Student: The target is the DUF2845 domain-containing protein from Salinicola.

Target sequence: MDLPWTRAKLGLWLTASVLIGMTGSAHAMRCDDGLTADGDSPEQVLSKCGTPASRVIELPQKRGGHVIEGAVTVERWVYGPRSGARYHLRFVAGKLVDEAVEIVP

Starting minibinder sequence: GYVSVDEAVEKLMKYAEEHAANGYDVEQGILMMFAKPFKEHAAEYPNPTAVVEKEKDGVTIYLYDKDGDLPKIFEFFLKPKNQ

Backbone model:
């Protein structure tokens, strides 16, 4: 088993990163009591949008019964369908960081 | 107790069928949306196993890798039709 000595996986910082500005277009879900925003807590999203249809929660990873340093909770929520779309939200360490829209046929 | 991935999916589907008969809003698309990601995550584990906890208005499935410490929690929420 050879790992590349350049650590190309850690080196994803090559020029491919120049497309960063093209990925941020879908950061808000419109709810009855407000818009979601980057940095919202799960409680804030619940207050604005109510209970999601589902949640997937990845608890902080453990090794030998101990939480690995730097491990955090990740949550993925699904809302909808709302107006022909489902919304997939991702929380990292209690903060909303991503939203994706799935068009429902 | 601990069950296989397939048995956990079967428990979810049976739970949903029972609740649909008892006035809960259970749509087939929503069930597939839960079962698919659970099975996809389970397929990433070499030794997947699960615990299914049934509630009045939802189901929680805990997905474990039997040889690892990577728990994932899948929550499915049902709403009564007249709410």
């Amino acid at each position: 088993m050879d790992l590349p000595w350049t650590r190309a996986k850690l080196g994803l910082w090559l020029t491919a990163s120049v497309l960063i500005g093209m990925t941020g277009s879908a950061h808000a879900m419109r709810c009855d009591d407000g818009l979601t925003a980057d940095g919202d807590s799960p409680e804030q999203v619940l207050s604005k949008c109510g209970t999601p249809a589902s949640r997937v929660i990845e608890l902080p990873q453990k090794r030998g019964g101990h939480v690995i340093e730097g491990a955090v909770t990740v949550e993925r929520w699904v809302y909808g369908p709302r107006s022909g779309a489902r919304y997939h939200l991702r929380f990292v360490a209690g903060k909303l960081v991503d939203e994706a829209v799935e068009i429902v046929p | 107790g601990y069950v296989s991935v397939d048995e956990a999916v079967e428990k979810l589907m049976k739970y949903a069928e029972e609740h649909a008969a008892n006035g809960y809003d259970v749509e087939q698309g929503i069930l597939m949306m839960f079962a698919k990601p659970f099975k996809e995550h389970a397929a990433e584990y070499p030794n997947p196993t699960a615990v299914v906890e049934k509630e009045k208005d939802g189901v929680t499935i805990y997905l474990y890798d039997k040889d690892g410490d990577l728990p994932k929690i899948f929550e499915f929420f049902l709403k009564p039709k007249n709410q």

Tutor: Every structure and outcome here is a computed prediction, with no experiment to confirm it.

Student: Binder F74, in strand 3, rests against target V56. Suppose F74D is introduced. What happens to binding?

Tutor: It is predicted to weaken greatly. The mutant has no reliable bound pose, so its contacts are unknown. A small, charged aspartate is probably a poor replacement for a ring that covers a hydrophobic valine.

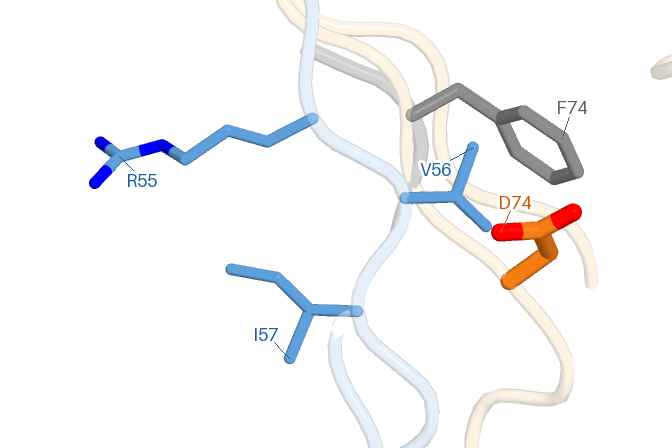
F74D overlaid on the parent's pose, with the old side chain gray, the new one orange and target R55, V56 and I57 blue. Only one of the repeated predictions is pictured each time, with dashes for its possible hydrogen bonds; the text follows the consensus of the predictions, so the two can differ.

Student: Binder F77 touches target T51, P52 and R55, and its backbone hydrogen-bonds to that of A53. What affinity change is expected for F77I?

Tutor: A predicted decrease, with no dependable placement on the target. Isoleucine may fit this patch less well than the flat ring does.

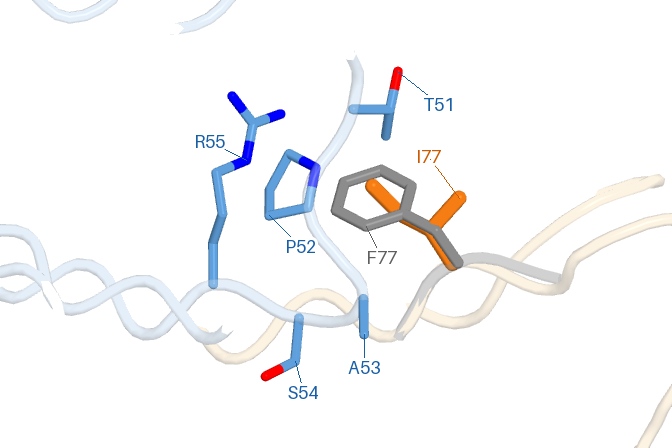
F77I overlaid on the parent's pose, beside target T51 through R55.

Student: Binder E75 lies against target R55, forming both a salt bridge and a backbone hydrogen bond with it. How does E75W alter the interaction?

Tutor: The modelled interaction is sharply diminished, and the pose becomes uncertain. Tryptophan's bulky double ring may be hard to accommodate where the binder and target strands pair.

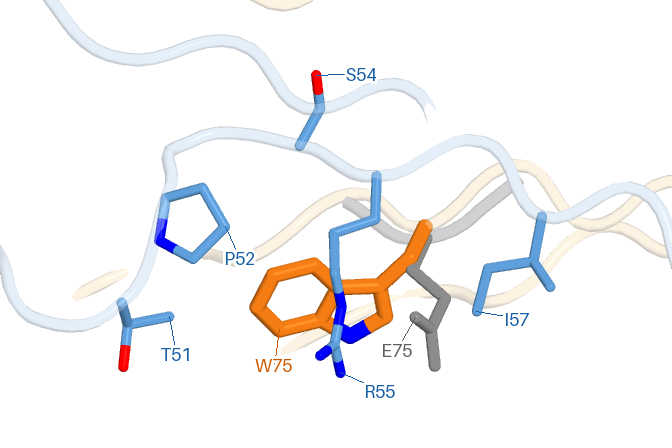
E75W overlaid on the parent's pose, near target S54, R55 and I57.

Student: F74R+E75D changes both the ring on target V56 and the partner of target R55. In what direction, if any, does binding move?

Tutor: Steeply downward in the prediction, leaving no trustworthy pose. Arginine puts a charge beside a hydrophobic residue, and aspartate has less reach than glutamate. Either could hurt, and their effects cannot be separated.

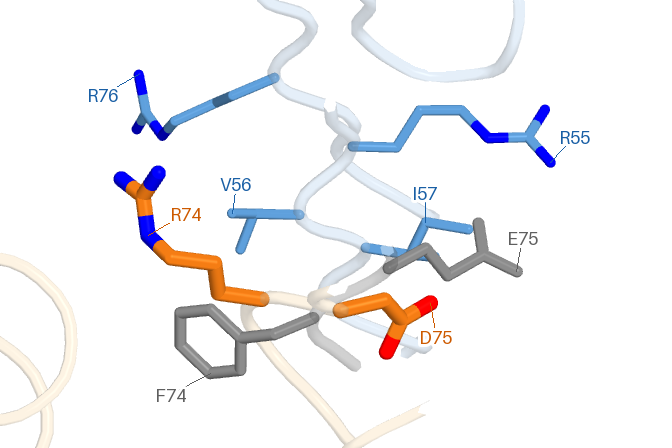
F74R+E75D overlaid on the parent's pose, near target R55, V56, I57 and R76.

Student: True or false: E75P, at the residue whose backbone pairs with target R55, would outperform the parent.

Tutor: False, it is predicted to underperform badly, and no clear binding arrangement emerges. Proline lacks a backbone amide hydrogen and restricts the chain's shape, so it probably disrupts the strand pairing.

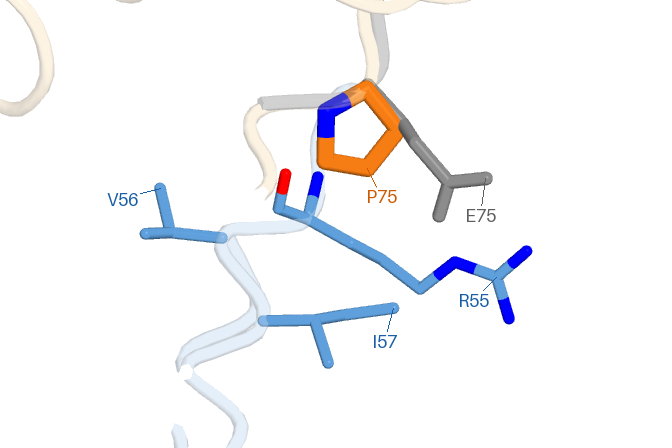
E75P overlaid on the parent's pose, beside target R55, V56 and I57.

Student: Binder I30, in helix 2, has no consistent contact with the target. Does I30N tend to improve or spoil binding?

Tutor: It improves predicted binding greatly. N30 sits against target A53 and hydrogen-bonds to target R86 and the backbone of G80. Binder E27 also gains a salt bridge to R86, while binder F34 loses touch with A53. The amide seems to satisfy polar groups that isoleucine cannot. This mutant becomes the parent.

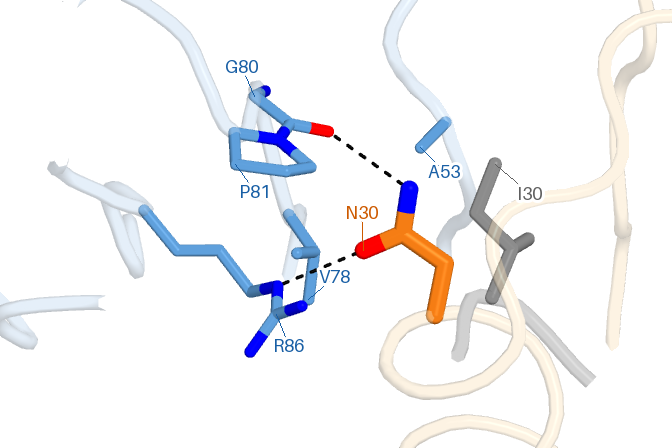
I30N with target A53, G80 and R86.

Student: Binder L70, in a loop, touches target L59 and K62, and binder F74 covers target V56. Suppose L70Q+F74G is introduced. What happens?

Tutor: Binding is expected to weaken. Q70 only grazes target K62, and G74 only grazes target I57 and L59. The pose shifts, with the backbone of binder I73 pairing with target L59 instead of I57, and binder E75 with target I57 instead of R55. Trading the ring for flexible glycine may let the strand slip, though neither edit is isolated.

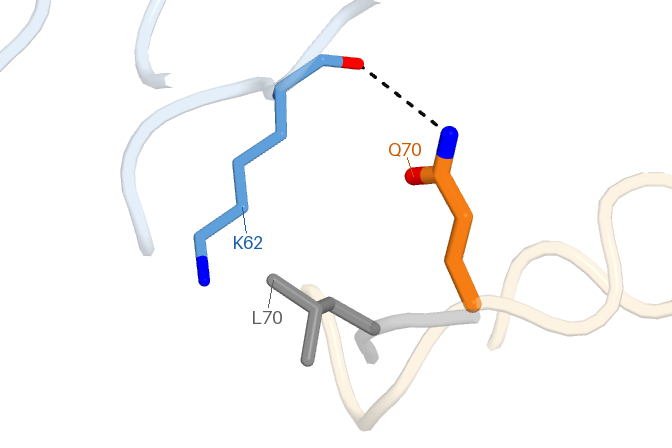
L70Q beside target K62, with the parent overlaid on the new pose.

Student: In this parent, binder F77 lies across target T51, P52, A53 and R55. What is the expected affinity change for F77Y?

Tutor: A large computed decrease. Y77 keeps the same neighbors and the backbone bond to target A53, so the contacts do not explain the drop.

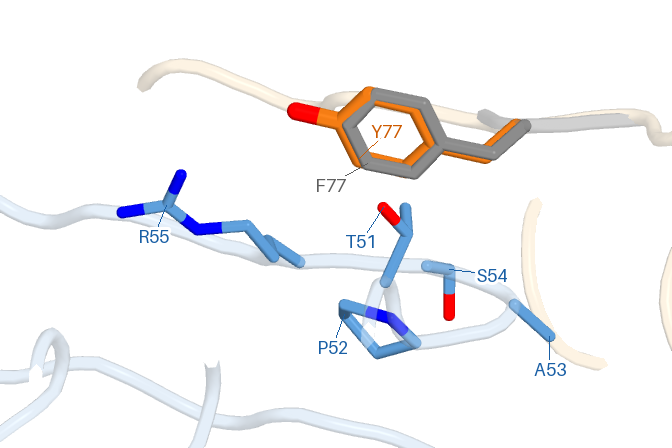
F77Y with target T51 through R55.

Student: Binder F34, in helix 2, leans on target S54. How does F34Q alter the interaction?

Tutor: The predicted interaction is greatly diminished. Q34 touches target A53 and S54 and hydrogen-bonds to S54, but binder E27 loses target P81 and R86, and binder N30 loses its bond to target G80. The ring may hold the helix where those contacts can form, something one new hydrogen bond does not make up for.

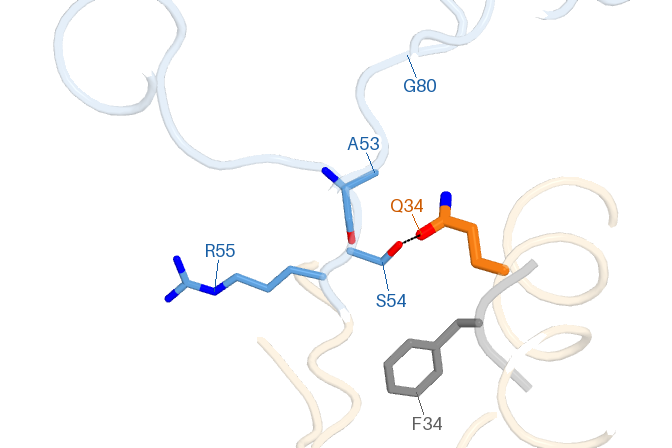
F34Q with target A53, S54, R55 and G80.

Student: Binder E27, in a loop, touches target P81 and forms a salt bridge with target R86. Which way, if any, does E27N move binding?

Tutor: Upward, by the prediction. N27 stays against P81 and replaces the salt bridge with a hydrogen bond to R86. A shorter, neutral side chain may fit this spot better or cost less to withdraw from water. The parent now carries I30N+E27N.

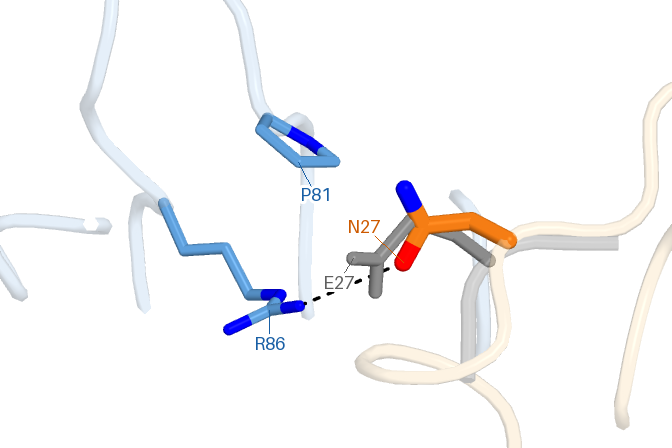
E27N with target P81 and R86.

Student: Binder P37, in helix 2, makes no lasting target contact, and binder F76 just brushes target A53 and S54. True or false: P37T+F76L would outperform the parent.

Tutor: True, it is predicted to bind better. T37 lightly touches target V56, L76 brushes the same residues as before, and binder M33 gains contact with target R86. Removing a proline may let the helix settle, but this pair alone cannot assign the credit. Both edits join the parent.

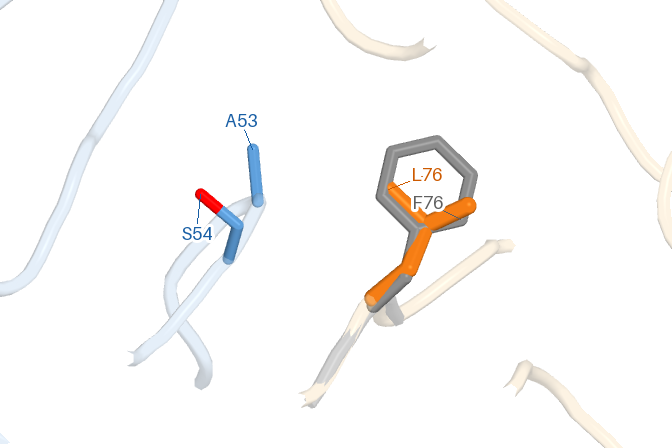
F76L with target A53 and S54.

Student: Binder V59, in strand 2, has no regular partner on the target. Suppose V59I is introduced. What happens to binding?

Tutor: Little change is predicted. The isoleucine finds no partner either, so its extra carbon probably has no bearing on the interface. The parent keeps valine.

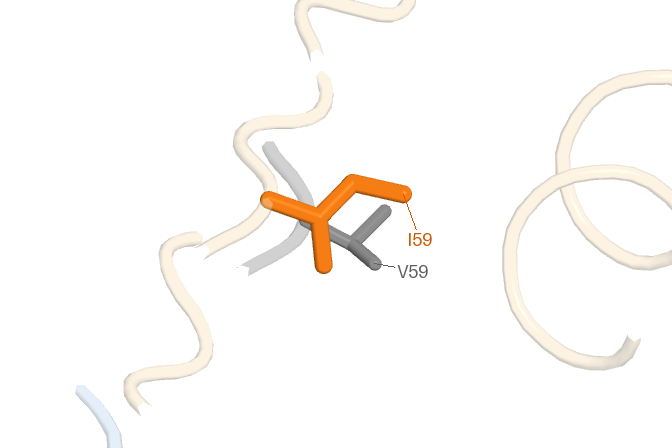
V59I, with no target residue near enough to draw.

Student: Binder E75 still has its salt bridge and backbone bond to target R55. What affinity change is expected for E75Y?

Tutor: None to speak of in the prediction, so E75 stays. Y75 keeps the backbone bond and lies against target R55 and I57, while binder D69 loses contact with target K62. The salt bridge appears dispensable in this parent. Tryptophan's poorer result could reflect its greater size or the earlier parent it is placed in.

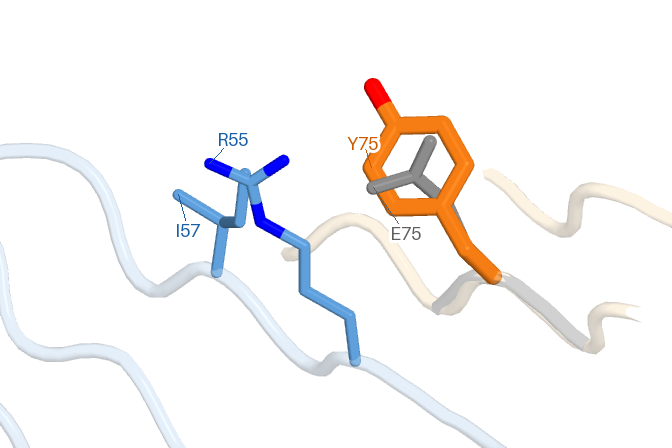
E75Y with target R55 and I57.

Student: Binder L76 only skims target A53 and S54. How does restoring phenylalanine with L76F alter the interaction?

Tutor: It leaves the modelled interaction about the same, and F76 skims the same two residues. This suggests that P37T supplies most of the gain from P37T+F76L. The parent retains L76.

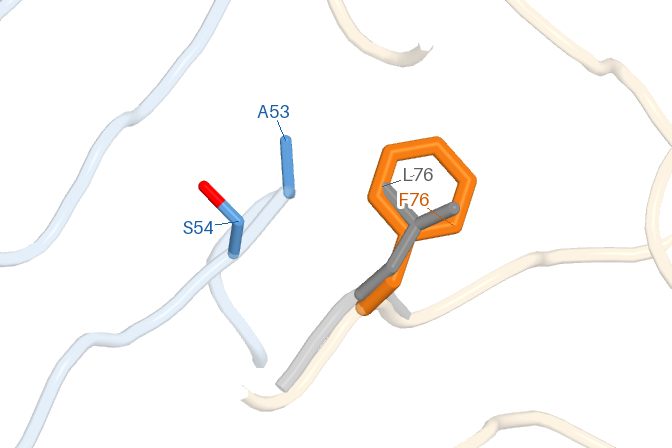
L76F with target A53 and S54.

Student: In what direction, if any, does E75N move binding, given that it replaces the glutamate paired with target R55?

Tutor: Predicted binding stays about level, and the parent is unchanged. N75 keeps the backbone bond, rests on R55 and makes a further hydrogen bond to it. As with tyrosine, the strand pairing seems to matter more than the charge.

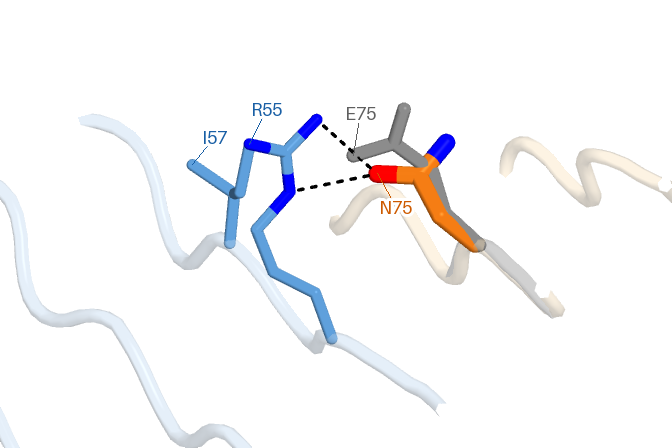
E75N with target R55 and I57.

Student: Binder L70 touches target L59 and K62, while binder F77 now spans target T51 through R55. True or false: L70I+F77T would outperform the parent.

Tutor: False, the two are predicted to roughly tie, so neither edit is kept. I70 has leucine's contacts. T77 rests only on target T51 but preserves the backbone bond to A53. Binder N27 regains a hydrogen bond to target R86 that the current parent lacks, and binder D69 loses target K62. The ring's broad coverage may be optional here, though the paired edit could mask a cost.

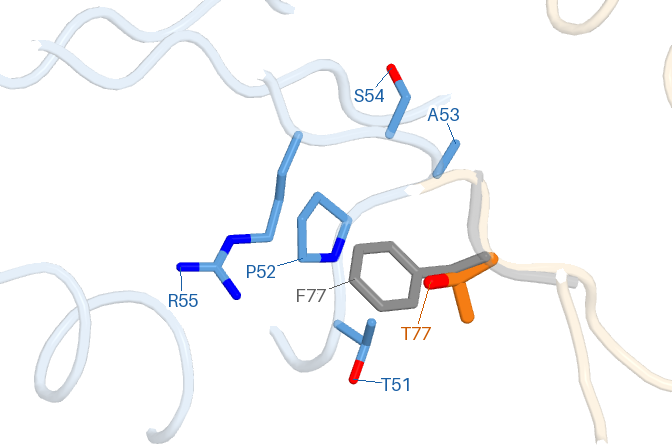
F77T with target T51 through R55.

Student: Binder Y45, in a loop, has no stable target contact, and binder F77 covers target T51 through R55. Does Y45V+F77Y tend to improve or spoil binding?

Tutor: It seems to do neither in the prediction, and the parent stands. V45 also stays off the interface. Y77 keeps the backbone bond to target A53 and adds a hydrogen bond to R55, but no longer rests on S54. Binder D69 again loses target K62. F77Y alone is very costly in an earlier parent, so the difference could come from the intervening edits or from Y45V.

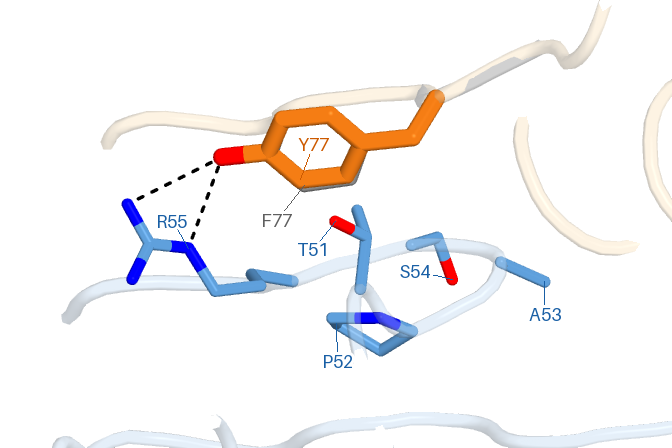
F77Y with target T51, P52, A53, S54 and R55.

Student: Binder M33, in helix 2, sits against target V78 and R86. Suppose M33Y is introduced. What happens to binding?

Tutor: Little change is expected. Y33 keeps V78 and exchanges R86 for target H88, which it both touches and hydrogen-bonds to. The gain and loss may offset each other, and M33 stays.

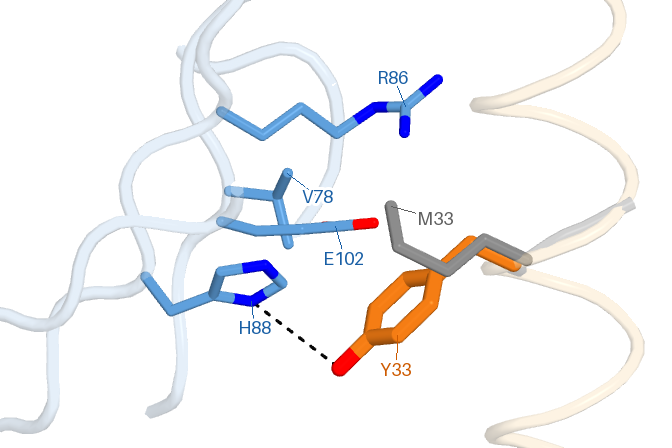
M33Y with target V78, R86, H88 and E102.

Student: Which design is best overall?

Tutor: The one carrying E27N+I30N+P37T+F76L. It is predicted to bind far better than the start, with a confidently modelled interface.

Final sequence: GYVSVDEAVEKLMKYAEEHAANGYDVNQGNLMMFAKTFKEHAAEYPNPTAVVEKEKDGVTIYLYDKDGDLPKIFELFLKPKNQ

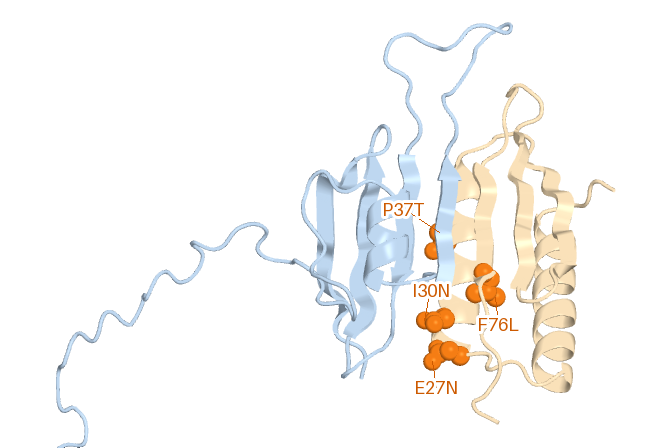
The whole final complex, with the target pale blue, the binder pale orange and side chains that differ from the start as orange spheres.

Student: What does this target want from a binder?

Tutor: The predictions favor a strand that pairs with the target's own, joining the backbones of binder I73, E75 and F77 to target I57, R55 and A53. Along it, they favor the hydrophobic ring of binder F74 over target V56. Binder position 75 accepts glutamate, tyrosine or asparagine in the final parent. Phenylalanine is the most dependable choice at 77, with threonine and tyrosine tolerated only in paired edits of that parent.

They also favor a second contact area around binder helix 2. A small amide at 30 reaches target G80 and R86 and gives the largest predicted gain. Asparagine is preferred to glutamate at 27, beside target P81, and threonine probably to proline at 37. Binder F34 belongs against target S54, and either methionine or tyrosine at 33 can cover target V78.

The predictions argue against a charge or glycine at binder position 74, although only aspartate is examined alone. They also disfavor proline or tryptophan at 75, isoleucine at 77 and glutamine at 34, at least in the parents where those edits appear. An added hydrogen bond seems useful only when the neighboring polar contacts and the strand pairing survive.